Side-chain changes in an antibody Fv against a dioxygenase ferredoxin

The target was the ferredoxin subunit of bifunctional 3-phenylpropionate/cinnamic acid dioxygenase from Pseudomonadota.

Target sequence: MAASHLVAKTTEIAEDEAKRVTVGDQQIAIFNLDGTFYATDDVCTHAYASLSEGYIEDGCVECPLHAGLFDIKTGKAKGVPVVEDIKTFPVRVEGEDIYVEV

Starting Fv, with heavy (HC) and light (LC) chains each numbered sequentially: VH: EVQLLESGGGLVQPGGSLRLSCAASGFISEDSYMSWVRQAPGKGLEWVSSIFIGPDPTYYADSVKGRFTISRDNSKNTLYLQMNSLRAEDTAVYYCARENYPKKKKPYQTFVWGQGTTVTVSS VL: QAVLTQPASLSASPGASASLTCTLRSGIDVEYYVFYWYQQKPGSPPQYLLRYRSDKLKQQGSGVPSRFSGSKDASANAGILLISGLQSEDEADYYCMIWNYYDLVFGGGTKLTVL

This is the structural model for those sequences.
């Protein structure tokens, strides 16, 4: 059963940026896409690189190490070298508070 | 800012062994991808092996699998390539390379190369 | 068959442009790959030039002149390195590279001669 966790303020994450947060032993990347917030696993499925450190284009994030590309909203792998989708998590924003269900 | 210096090359007979070293002049952060890439005389670049610093998974080209072992000593900032059962086709300059990604930096700093060390496998 | 194919040589005049191709094997789509480019002068290790996935996902190596740029030619299924305003110091071997899962895959290299 997923629980809701306060992880960040909306003011901490600018548009087209991301922040790594930790919930228990889970590393999660929080993305701001045009004022809407999304969450994925922070660790790239292809390599151990941090997706919160990757470049963002057109709703996708590029893994910094091997340049794998993931759709941030859906977690879908968008090309080689990655073939495995990344896990996503529901996000809820109340006021300036960002919650993630893990 | 990180400089890489390879050593341990030399002349060896087929079937012999060599251990290459790659010393880093600066701190090697976790999340660095370290590789050995070789170049036979008059030929192009060929990937040999890689290690991802931190959890240390290793990867090998098919041509060297079972004969070469990549490893590191984090306390000495040194990457190694143990080469066993050497063959004439292993003759090459061996380069050490590091892919490093700085947070939010541009231009993107990737693939720092060493100067290379020469391995000659000949009777 | 080789995953990446580069012409063995190319010549161009000072001040002109050179377009270096790196063609993916049939059945592999250029759209999904990031092309990395390296320059190597005789007696020296390779040096990173740039990488290119798209106009929004590209990076220039530190100190690499803006006259070096990357692109893709979808009809040729190829990554492209464009060098404009050619100078004599651009005479070198040029390699493309891609990630294929955990493997680095290099093209065979192109020797660029500046006449």
């Amino acid at each position: 059963m997923a629980a809701s966790h306060l992880v960040a303020k909306t003011t901490e994450i600018a548009e087209d940026e991301a922040k790594r947060v930790t919930v228990g032993d889970q590393q999660i990347a929080i993305f701001n896409l045009d004022g809407t917030f999304y969450a994925t696993d922070d660790v790239c499925t292809h390599a151990y690189a941090s997706l919160s450190e990757g470049y963002i284009e057109d709703g996708c994030v590029e893994c910094p190490l091997h340049a794998g590309l993931f759709d941030i909203k859906t977690g879908k792998a968008k090309g080689v070298p990655v073939v495995e989708d990344i896990k996503t998590f529901p996000v809820r924003v109340e006021g300036e508070d960002i919650y993630v269900e893990v | 800012e990180v400089q890489l210096l390879e050593s341990g090359g030399g002349l060896v007979q087929p079937g012999g062994s060599l251990r290459l070293s790659c010393a880093a002049s600066g701190f090697i952060s976790e999340d660095s991808y370290m590789s050995w890439v070789r170049q036979a005389p008059g030929k192009g670049l060929e990937w040999v092996s890689s290690i991802f610093i931190g959890p240390d998974p290793t990867y090998y080209a098919d041509s060297v699998k079972g004969r070469f072992t990549i490893s590191r000593d984090n306390s000495k900032n040194t990457l190694y390539l143990q080469m066993n059962s050497l063959r004439a086709e292993d003759t090459a300059v061996y380069y050490c390379a590091r892919e490093n990604y700085p947070k939010k930096k541009k231009p993107y700093q990737t693939f720092v190369w060493g100067q290379g060390t020469t391995v000659t496998v000949s009777s | 068959q080789a995953v990446l194919t580069q012409p063995a040589s190319l010549s161009a005049s000072p001040g002109a442009s050179a377009s270096l191709t790196c063609t993916l094997r049939s059945g592999i789509d250029v759209e999904y790959y990031v092309f990395y480019w390296y320059q190597q002068k005789p007696g020296s290790p390779p040096q990173y030039l740039l990488r290119y996935r798209s106009d929004k996902l590209k990076q220039q190596g530190s100190g690499v002149p803006s006259r070096f740029s990357g692109s893709k030619d979808a009809s040729a299924n190829a990554g492209i390195l464009l060098i404009s305003g050619l100078q004599s110091e651009d005479e070198a071997d040029y390699y493309c590279m891609i990630w294929n899962y955990y493997d680095l895959v290099f093209g065979g290299g192109t020797k660029l001669t500046v006449l």

All structures and binding effects here are computed predictions, and experiments might show something different.

Trial 1. HC Y33->D in CDR-H1 and HC K104->R in CDR-H3 together outperformed the starting design in silico. The tyrosine had rested against target L65 and H66; the aspartate kept the L65 contact and hydrogen-bonded to H66. The lysine had only grazed target E17 and E53, whereas arginine formed a salt bridge with E17 and hydrogen bonds to the backbone of S52, E53 and G54. Its guanidinium group can serve several acceptors at once, which probably suited this acidic patch, although the pair shared the credit. This design became the current lead.

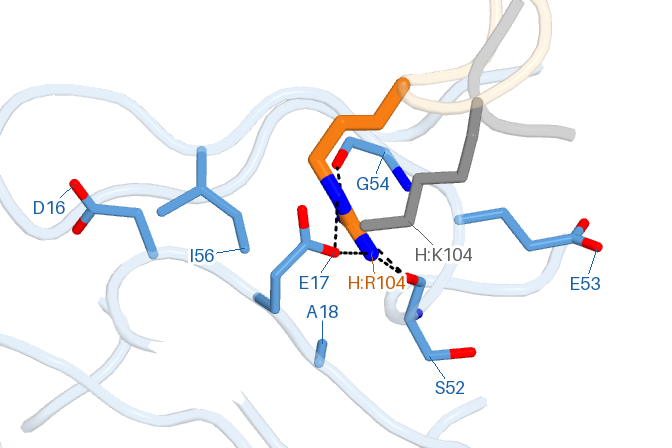
HC K104->R beside target E17, S52, E53 and G54, with the old side chain in gray, the new one in orange and target residues in blue. Each close-up shows one of several predicted models, with close polar atoms joined by dashes; a bond that most other predictions lack is treated as absent in the text.

Trial 2. Combining HC F52->E in CDR-H2 with LC Y33->I in CDR-L1 was predicted to be beneficial. The phenylalanine had lain against target H46 and H66, and the glutamate lay against L65 and H66. The isoleucine preserved the tyrosine's contact with target V80. Nearby, LC Y32 reached target K78, while HC I53 lost target Y48 and L65. These mixed shifts did not clearly explain the gain. Both changes were carried forward.

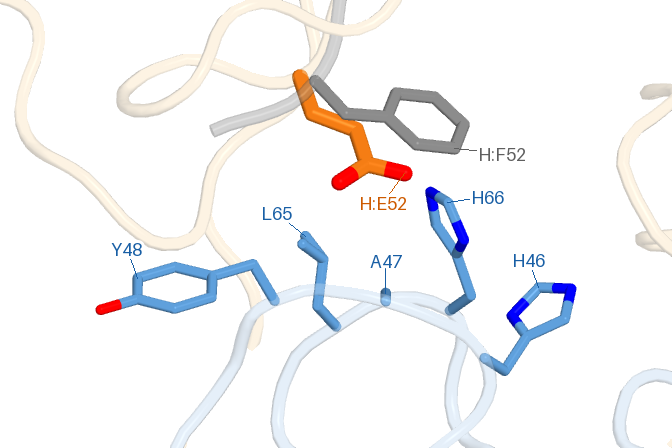
HC F52->E near target H46, Y48, L65 and H66.

Trial 3. LC L57->I, a single change in CDR-L2, was predicted to stabilize the complex. Both isomers contacted target Y55 and E57, but framework residue LC Q59 gained a hydrogen bond to Y55, and LC K56 lost its salt bridge to target D58. Isoleucine branches closer to the backbone, which may have settled the loop more favorably against this surface. It joined the current lead.

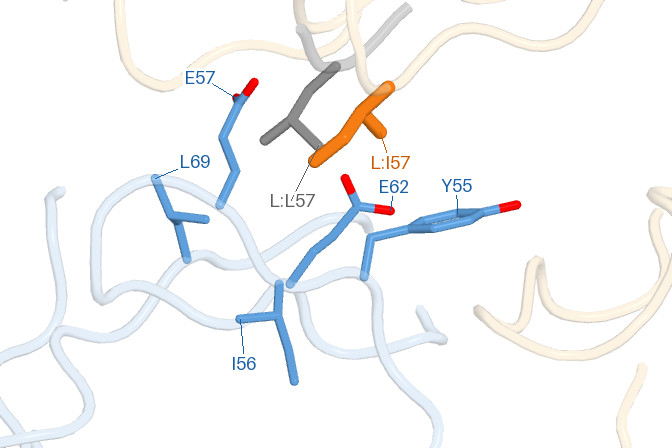
LC L57->I alongside target Y55, I56 and E57.

Trial 4. HC D33->S with LC V34->A in CDR-L1 was predicted to be neutral. Serine gave up the aspartate's contacts with target L65 and H66, and alanine only brushed target A67, where valine had made firm contact. HC E52 picked up a hydrogen bond to H66, perhaps compensating for the one lost. The current lead was retained.

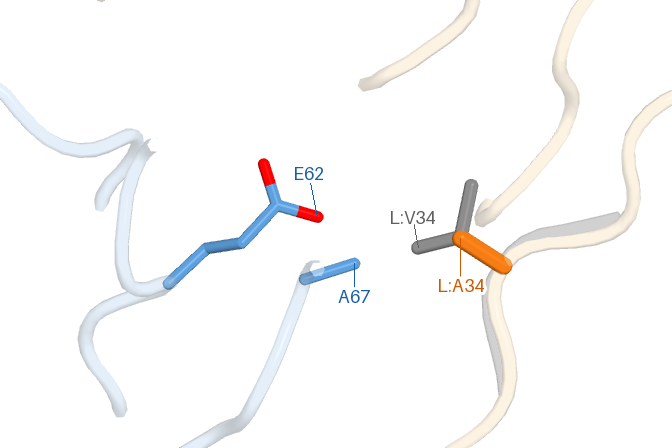
LC V34->A facing target E62 and A67.

Trial 5. With HC R104->A and the CDR-L2 change LC R53->Y, the design underperformed the current lead in silico by a wide margin. Alanine lost the salt bridge to target E17 and the backbone hydrogen bonds from S52 to G54. Tyrosine stayed against target L69 and reached K78, but lacked the arginine's salt bridge to E62 and hydrogen bond to the A67 backbone. The Fv also shifted on the target, plausibly because two charged anchors had gone at once. Neither change was kept.

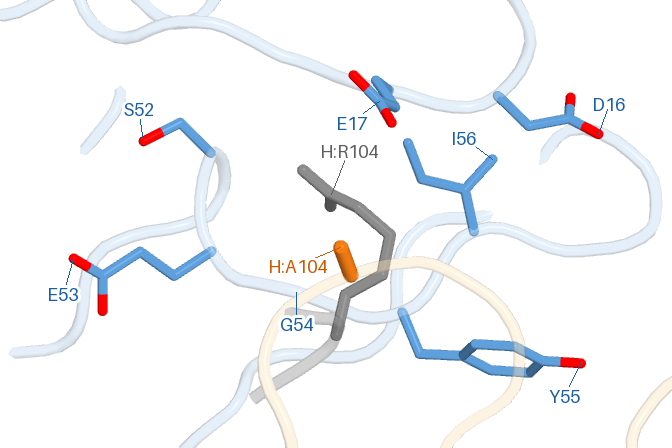
HC R104->A with target E17 and the stretch from S52 to I56.

Trial 6. The adjacent CDR-L2 changes LC R53->L and LC S54->D were predicted to be severely damaging. In the current lead, the arginine engaged target E62, A67 and L69, and the serine hydrogen-bonded to target E57. The variant could not be placed reliably, so its contacts were unknown. Removing a positive charge and adding a negative one near two glutamates may have caused repulsion. The pair was discarded.

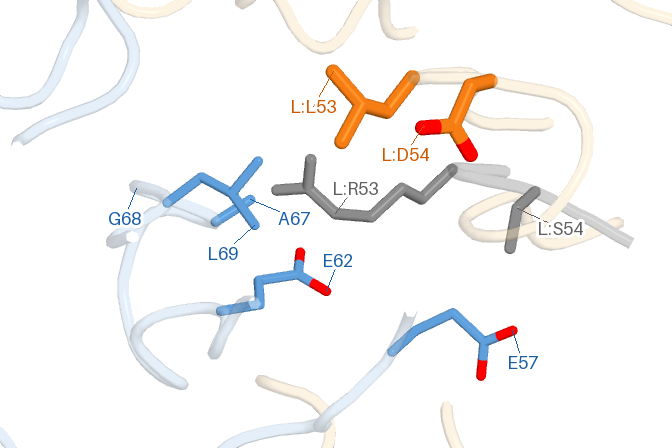
LC R53->L and LC S54->D near target E57, E62, A67 and L69.

Trial 7. HC K103->R in CDR-H3 and LC Y102->K in CDR-L3 were predicted to be tolerated, without gain. Arginine reproduced the lysine's salt bridge to target E53, suggesting that either cation could serve there. On the light chain, the tyrosine's packing against target H46 gave way to a hydrogen bond with that residue's backbone. The current lead stayed in place.

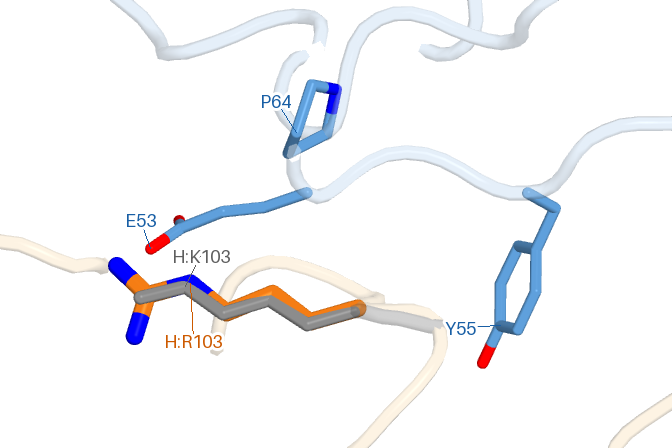
HC K103->R beside target E53, Y55 and P64.

Trial 8. A design carrying HC P102->A in CDR-H3 and LC Y32->G in CDR-L1 roughly matched the current lead in silico. Proline had touched target Y55 and P64; alanine kept Y55 and made a backbone hydrogen bond with P64, probably through the amide hydrogen that proline lacks. Glycine surrendered the tyrosine's contacts with target L69 and K78. The effects may have cancelled, or both may have been small, and neither change was adopted.

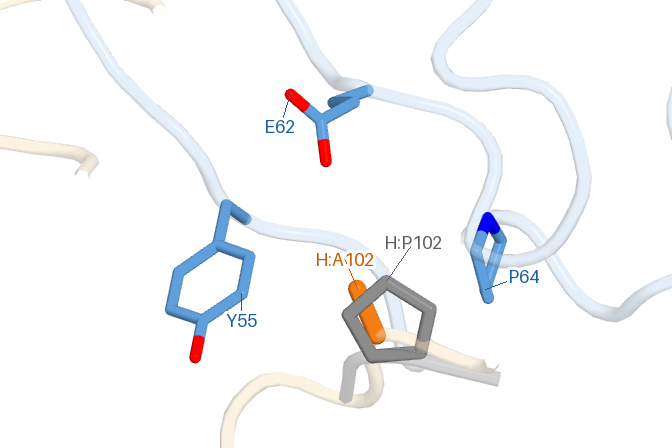
HC P102->A among target Y55, E62 and P64.

Trial 9. Two CDR-L3 changes, LC W99->F and LC Y101->G, were predicted to be advantageous. Phenylalanine retained the tryptophan's contact with target H66 but not with P81. The tyrosine had covered target V80, P81 and V83 and made a backbone hydrogen bond to H46, while glycine only skimmed that surface. LC N100 took over contact with V80 from LC I33. The contacts alone did not explain the result, though less bulk and a more flexible backbone may have relieved strain in the loop. Both changes entered the current lead.

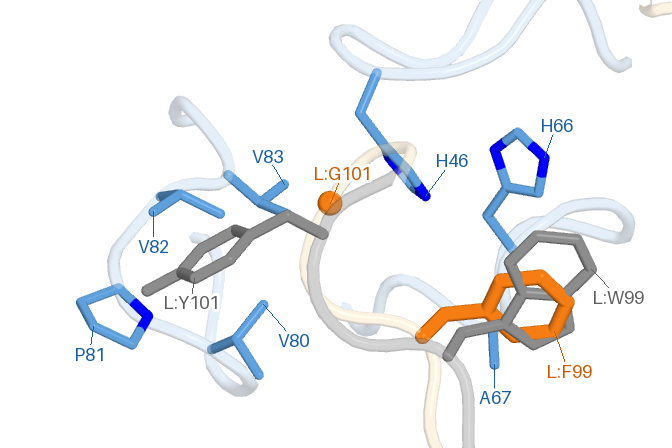
LC W99->F and LC Y101->G near target H46, H66 and V80 to V83.

Trial 10. On its own, HC R104->H was predicted to destabilize the complex greatly. Histidine kept the backbone-to-backbone hydrogen bond with target E53, which needs no particular side chain. It lost the salt bridge to E17, the hydrogen bonds to S52 and G54 and the contact with Y55. Being shorter and mostly uncharged, it probably could not span this patch as arginine did. The current lead kept its arginine.

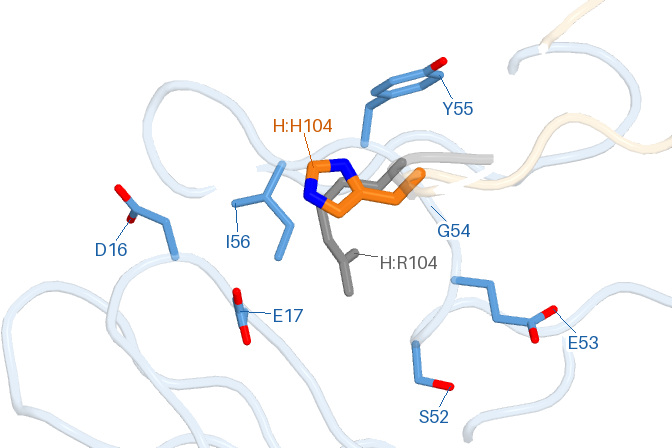
HC R104->H facing target E17, S52, E53, G54 and Y55.

Trial 11. LC I57->L, which restored the starting residue, fell far short of the current lead in silico and was dropped. Leucine still touched target Y55 and E57, and the only contact lost was between LC N100 and target V80, hardly enough to explain so large an effect. The direction nevertheless agreed with trial 3, suggesting that side-chain shape mattered here even when the partners were the same.

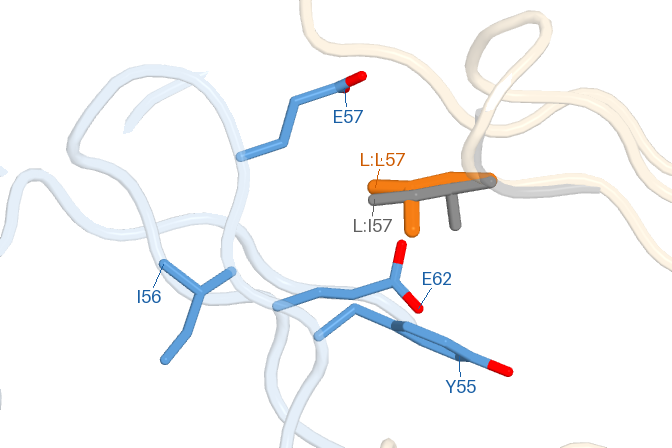
LC I57->L next to target Y55, I56, E57 and E62.

Trial 12. Pairing HC D33->R with LC Y32->N was predicted to be neutral. Despite the charge reversal, arginine remained against target L65, hydrogen-bonding to its backbone where aspartate had bonded to H66. Asparagine lost the tyrosine's contact with target L69 but stayed on K78 and bonded to its backbone. Both sites appeared to offer alternative polar partners. The current lead was unchanged.

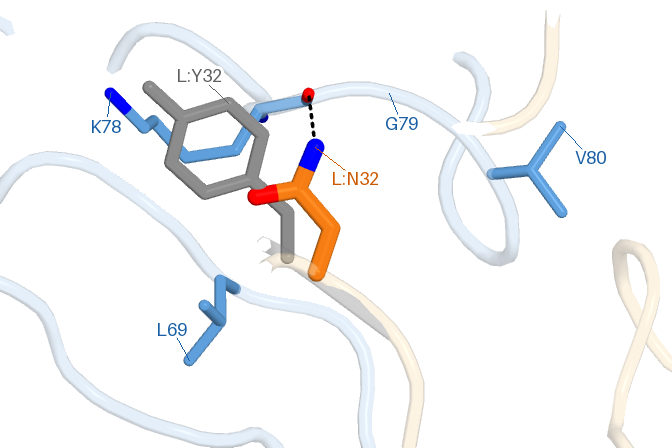
LC Y32->N with target L69, K78, G79 and V80.

Trial 13. HC E52->N together with LC R53->Y was predicted to be strongly deleterious. In the current lead, the glutamate nestled among target A47, Y48, L65 and H66 and hydrogen-bonded to the Y48 backbone; the shorter asparagine scarcely reached H66. Tyrosine kept target L69 but again lost the arginine's bonds to E62 and A67. Either loss, or both, could have been responsible, and the pair was rejected.

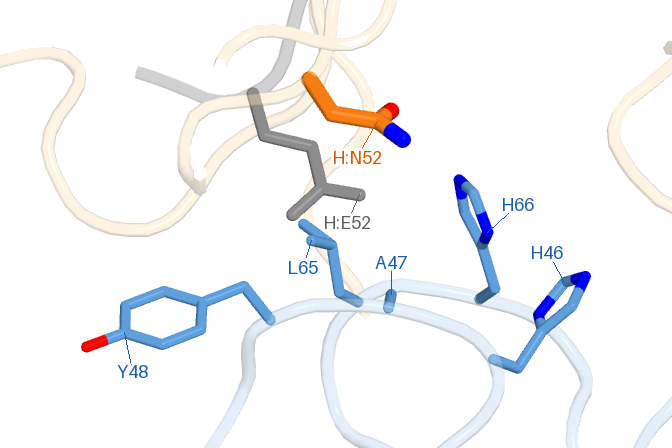
HC E52->N among target A47, Y48, L65 and H66.

Trial 14. The CDR-H3 changes HC Y101->A and HC K103->P markedly underperformed the current lead in silico. The tyrosine had contacted target A49, P64 and L65; alanine lost A49 and L65, though it touched A67 and formed a backbone hydrogen bond with P64. Proline removed the salt bridge to target E53, and the intervening HC P102 came away from Y55 and P64. Lost charge, lost bulk and a loop constrained by consecutive prolines may all have contributed. Neither change went forward.

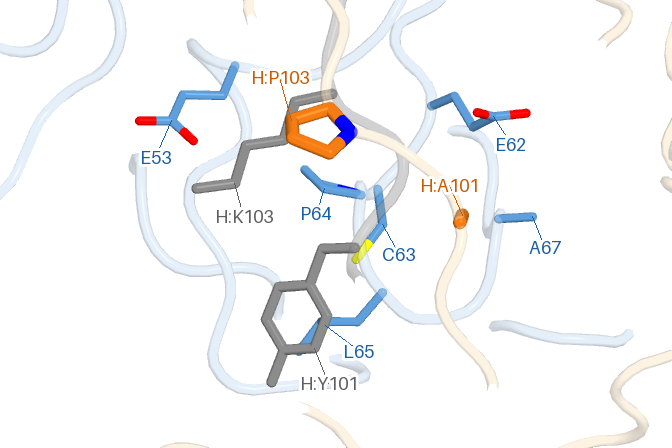
HC Y101->A and HC K103->P near target E53, P64, L65 and A67, with the previous binder superposed on the new pose.

Trial 15. LC Y32->E and LC R53->W were jointly predicted to be highly damaging. Glutamate gave up the tyrosine's contact with target L69 but gained a salt bridge to K78 and a hydrogen bond to the G79 backbone. Tryptophan spread across target Y55, E57, C60, E62 and L69, yet made neither of the arginine's polar bonds to E62 and A67. Broader packing apparently could not replace those bonds, although the glutamate may also have carried a cost. The current lead stood.

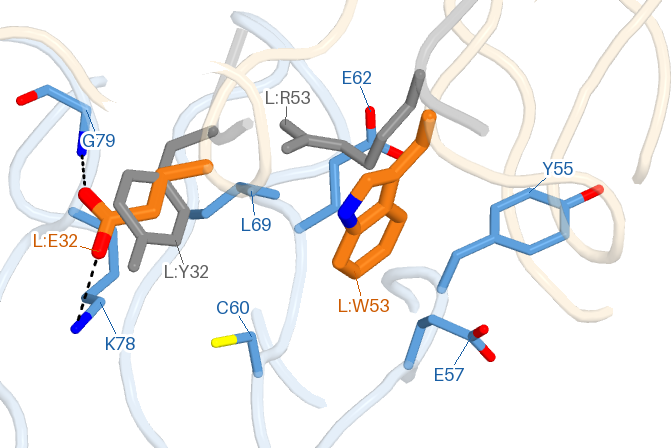
LC Y32->E and LC R53->W beside target Y55, E62, L69, K78 and G79.

Trial 16. Introducing HC D33->F and HC P102->M left the design about level with the current lead in silico. Phenylalanine kept the contact with target L65 without the aspartate's hydrogen bond to H66. Methionine, like alanine earlier, stayed against target Y55 and exchanged proline's packing on P64 for a backbone hydrogen bond. Both positions again seemed permissive, and the changes were not retained.

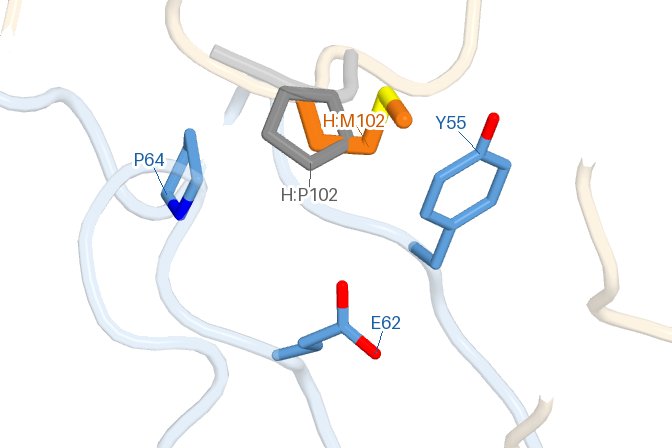
HC P102->M alongside target Y55, E62 and P64.

Trial 17. The single change HC Y101->L was predicted to be tolerated, with no clear gain. Leucine lost the tyrosine's contact with target A49 but preserved those with P64 and L65. This suggested that a sizeable hydrophobic side chain was enough, without the ring or hydroxyl. The current lead kept its tyrosine.

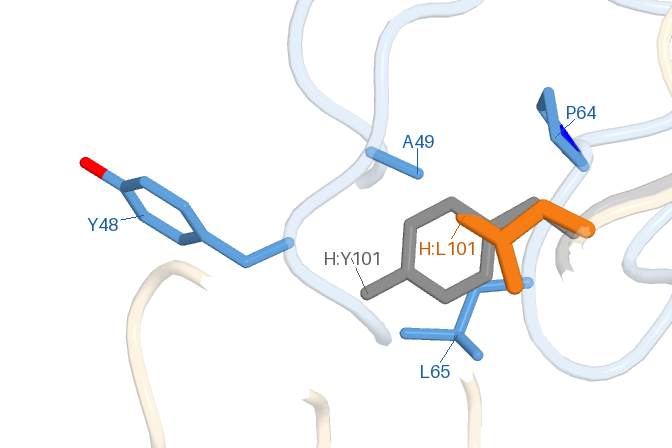
HC Y101->L near target Y48, A49, P64 and L65.

The best design overall was the one from trial 9, which far outperformed the start in silico and had a confidently predicted interface. It carried HC Y33->D, F52->E and K104->R, with LC Y33->I, L57->I, W99->F and Y101->G.

Final sequence: VH: EVQLLESGGGLVQPGGSLRLSCAASGFISEDSDMSWVRQAPGKGLEWVSSIEIGPDPTYYADSVKGRFTISRDNSKNTLYLQMNSLRAEDTAVYYCARENYPKRKKPYQTFVWGQGTTVTVSS VL: QAVLTQPASLSASPGASASLTCTLRSGIDVEYIVFYWYQQKPGSPPQYLLRYRSDKIKQQGSGVPSRFSGSKDASANAGILLISGLQSEDEADYYCMIFNGYDLVFGGGTKLTVL

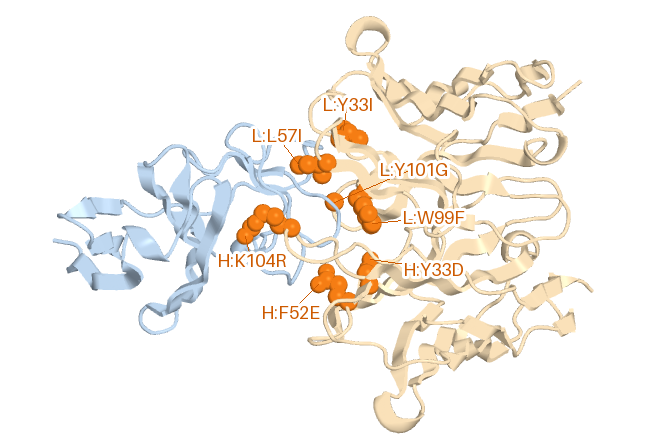
The whole final complex, with the target in pale blue, the binder in pale orange and side chains that differ from the start as orange spheres.

Against this target, the predictions favored arginines that paired with a glutamate while also hydrogen-bonding to the backbone. HC R104, at target E17 and S52 to G54, had the most direct support. LC R53, at target E62 and A67, appeared similarly important: every design replacing it fared far worse, though each carried a second change. The predictions also favored isoleucine over leucine at LC 57, against target Y55 and E57.

Around these anchors, they supported tyrosine or leucine at HC 101 against target P64 and L65. Less certainly, because the evidence came from paired changes, they favored a cation at HC 103 for target E53, glutamate at HC 52 near target Y48 and H66, and the smaller phenylalanine and glycine at LC 99 and 101. HC 33, HC 102 and LC 32 accepted varied side chains in the combinations tried. The changes to avoid were trading either anchoring arginine for an uncharged residue, however bulky, returning LC 57 to leucine, and stripping CDR-H3 of its hydrophobic and charged contacts together.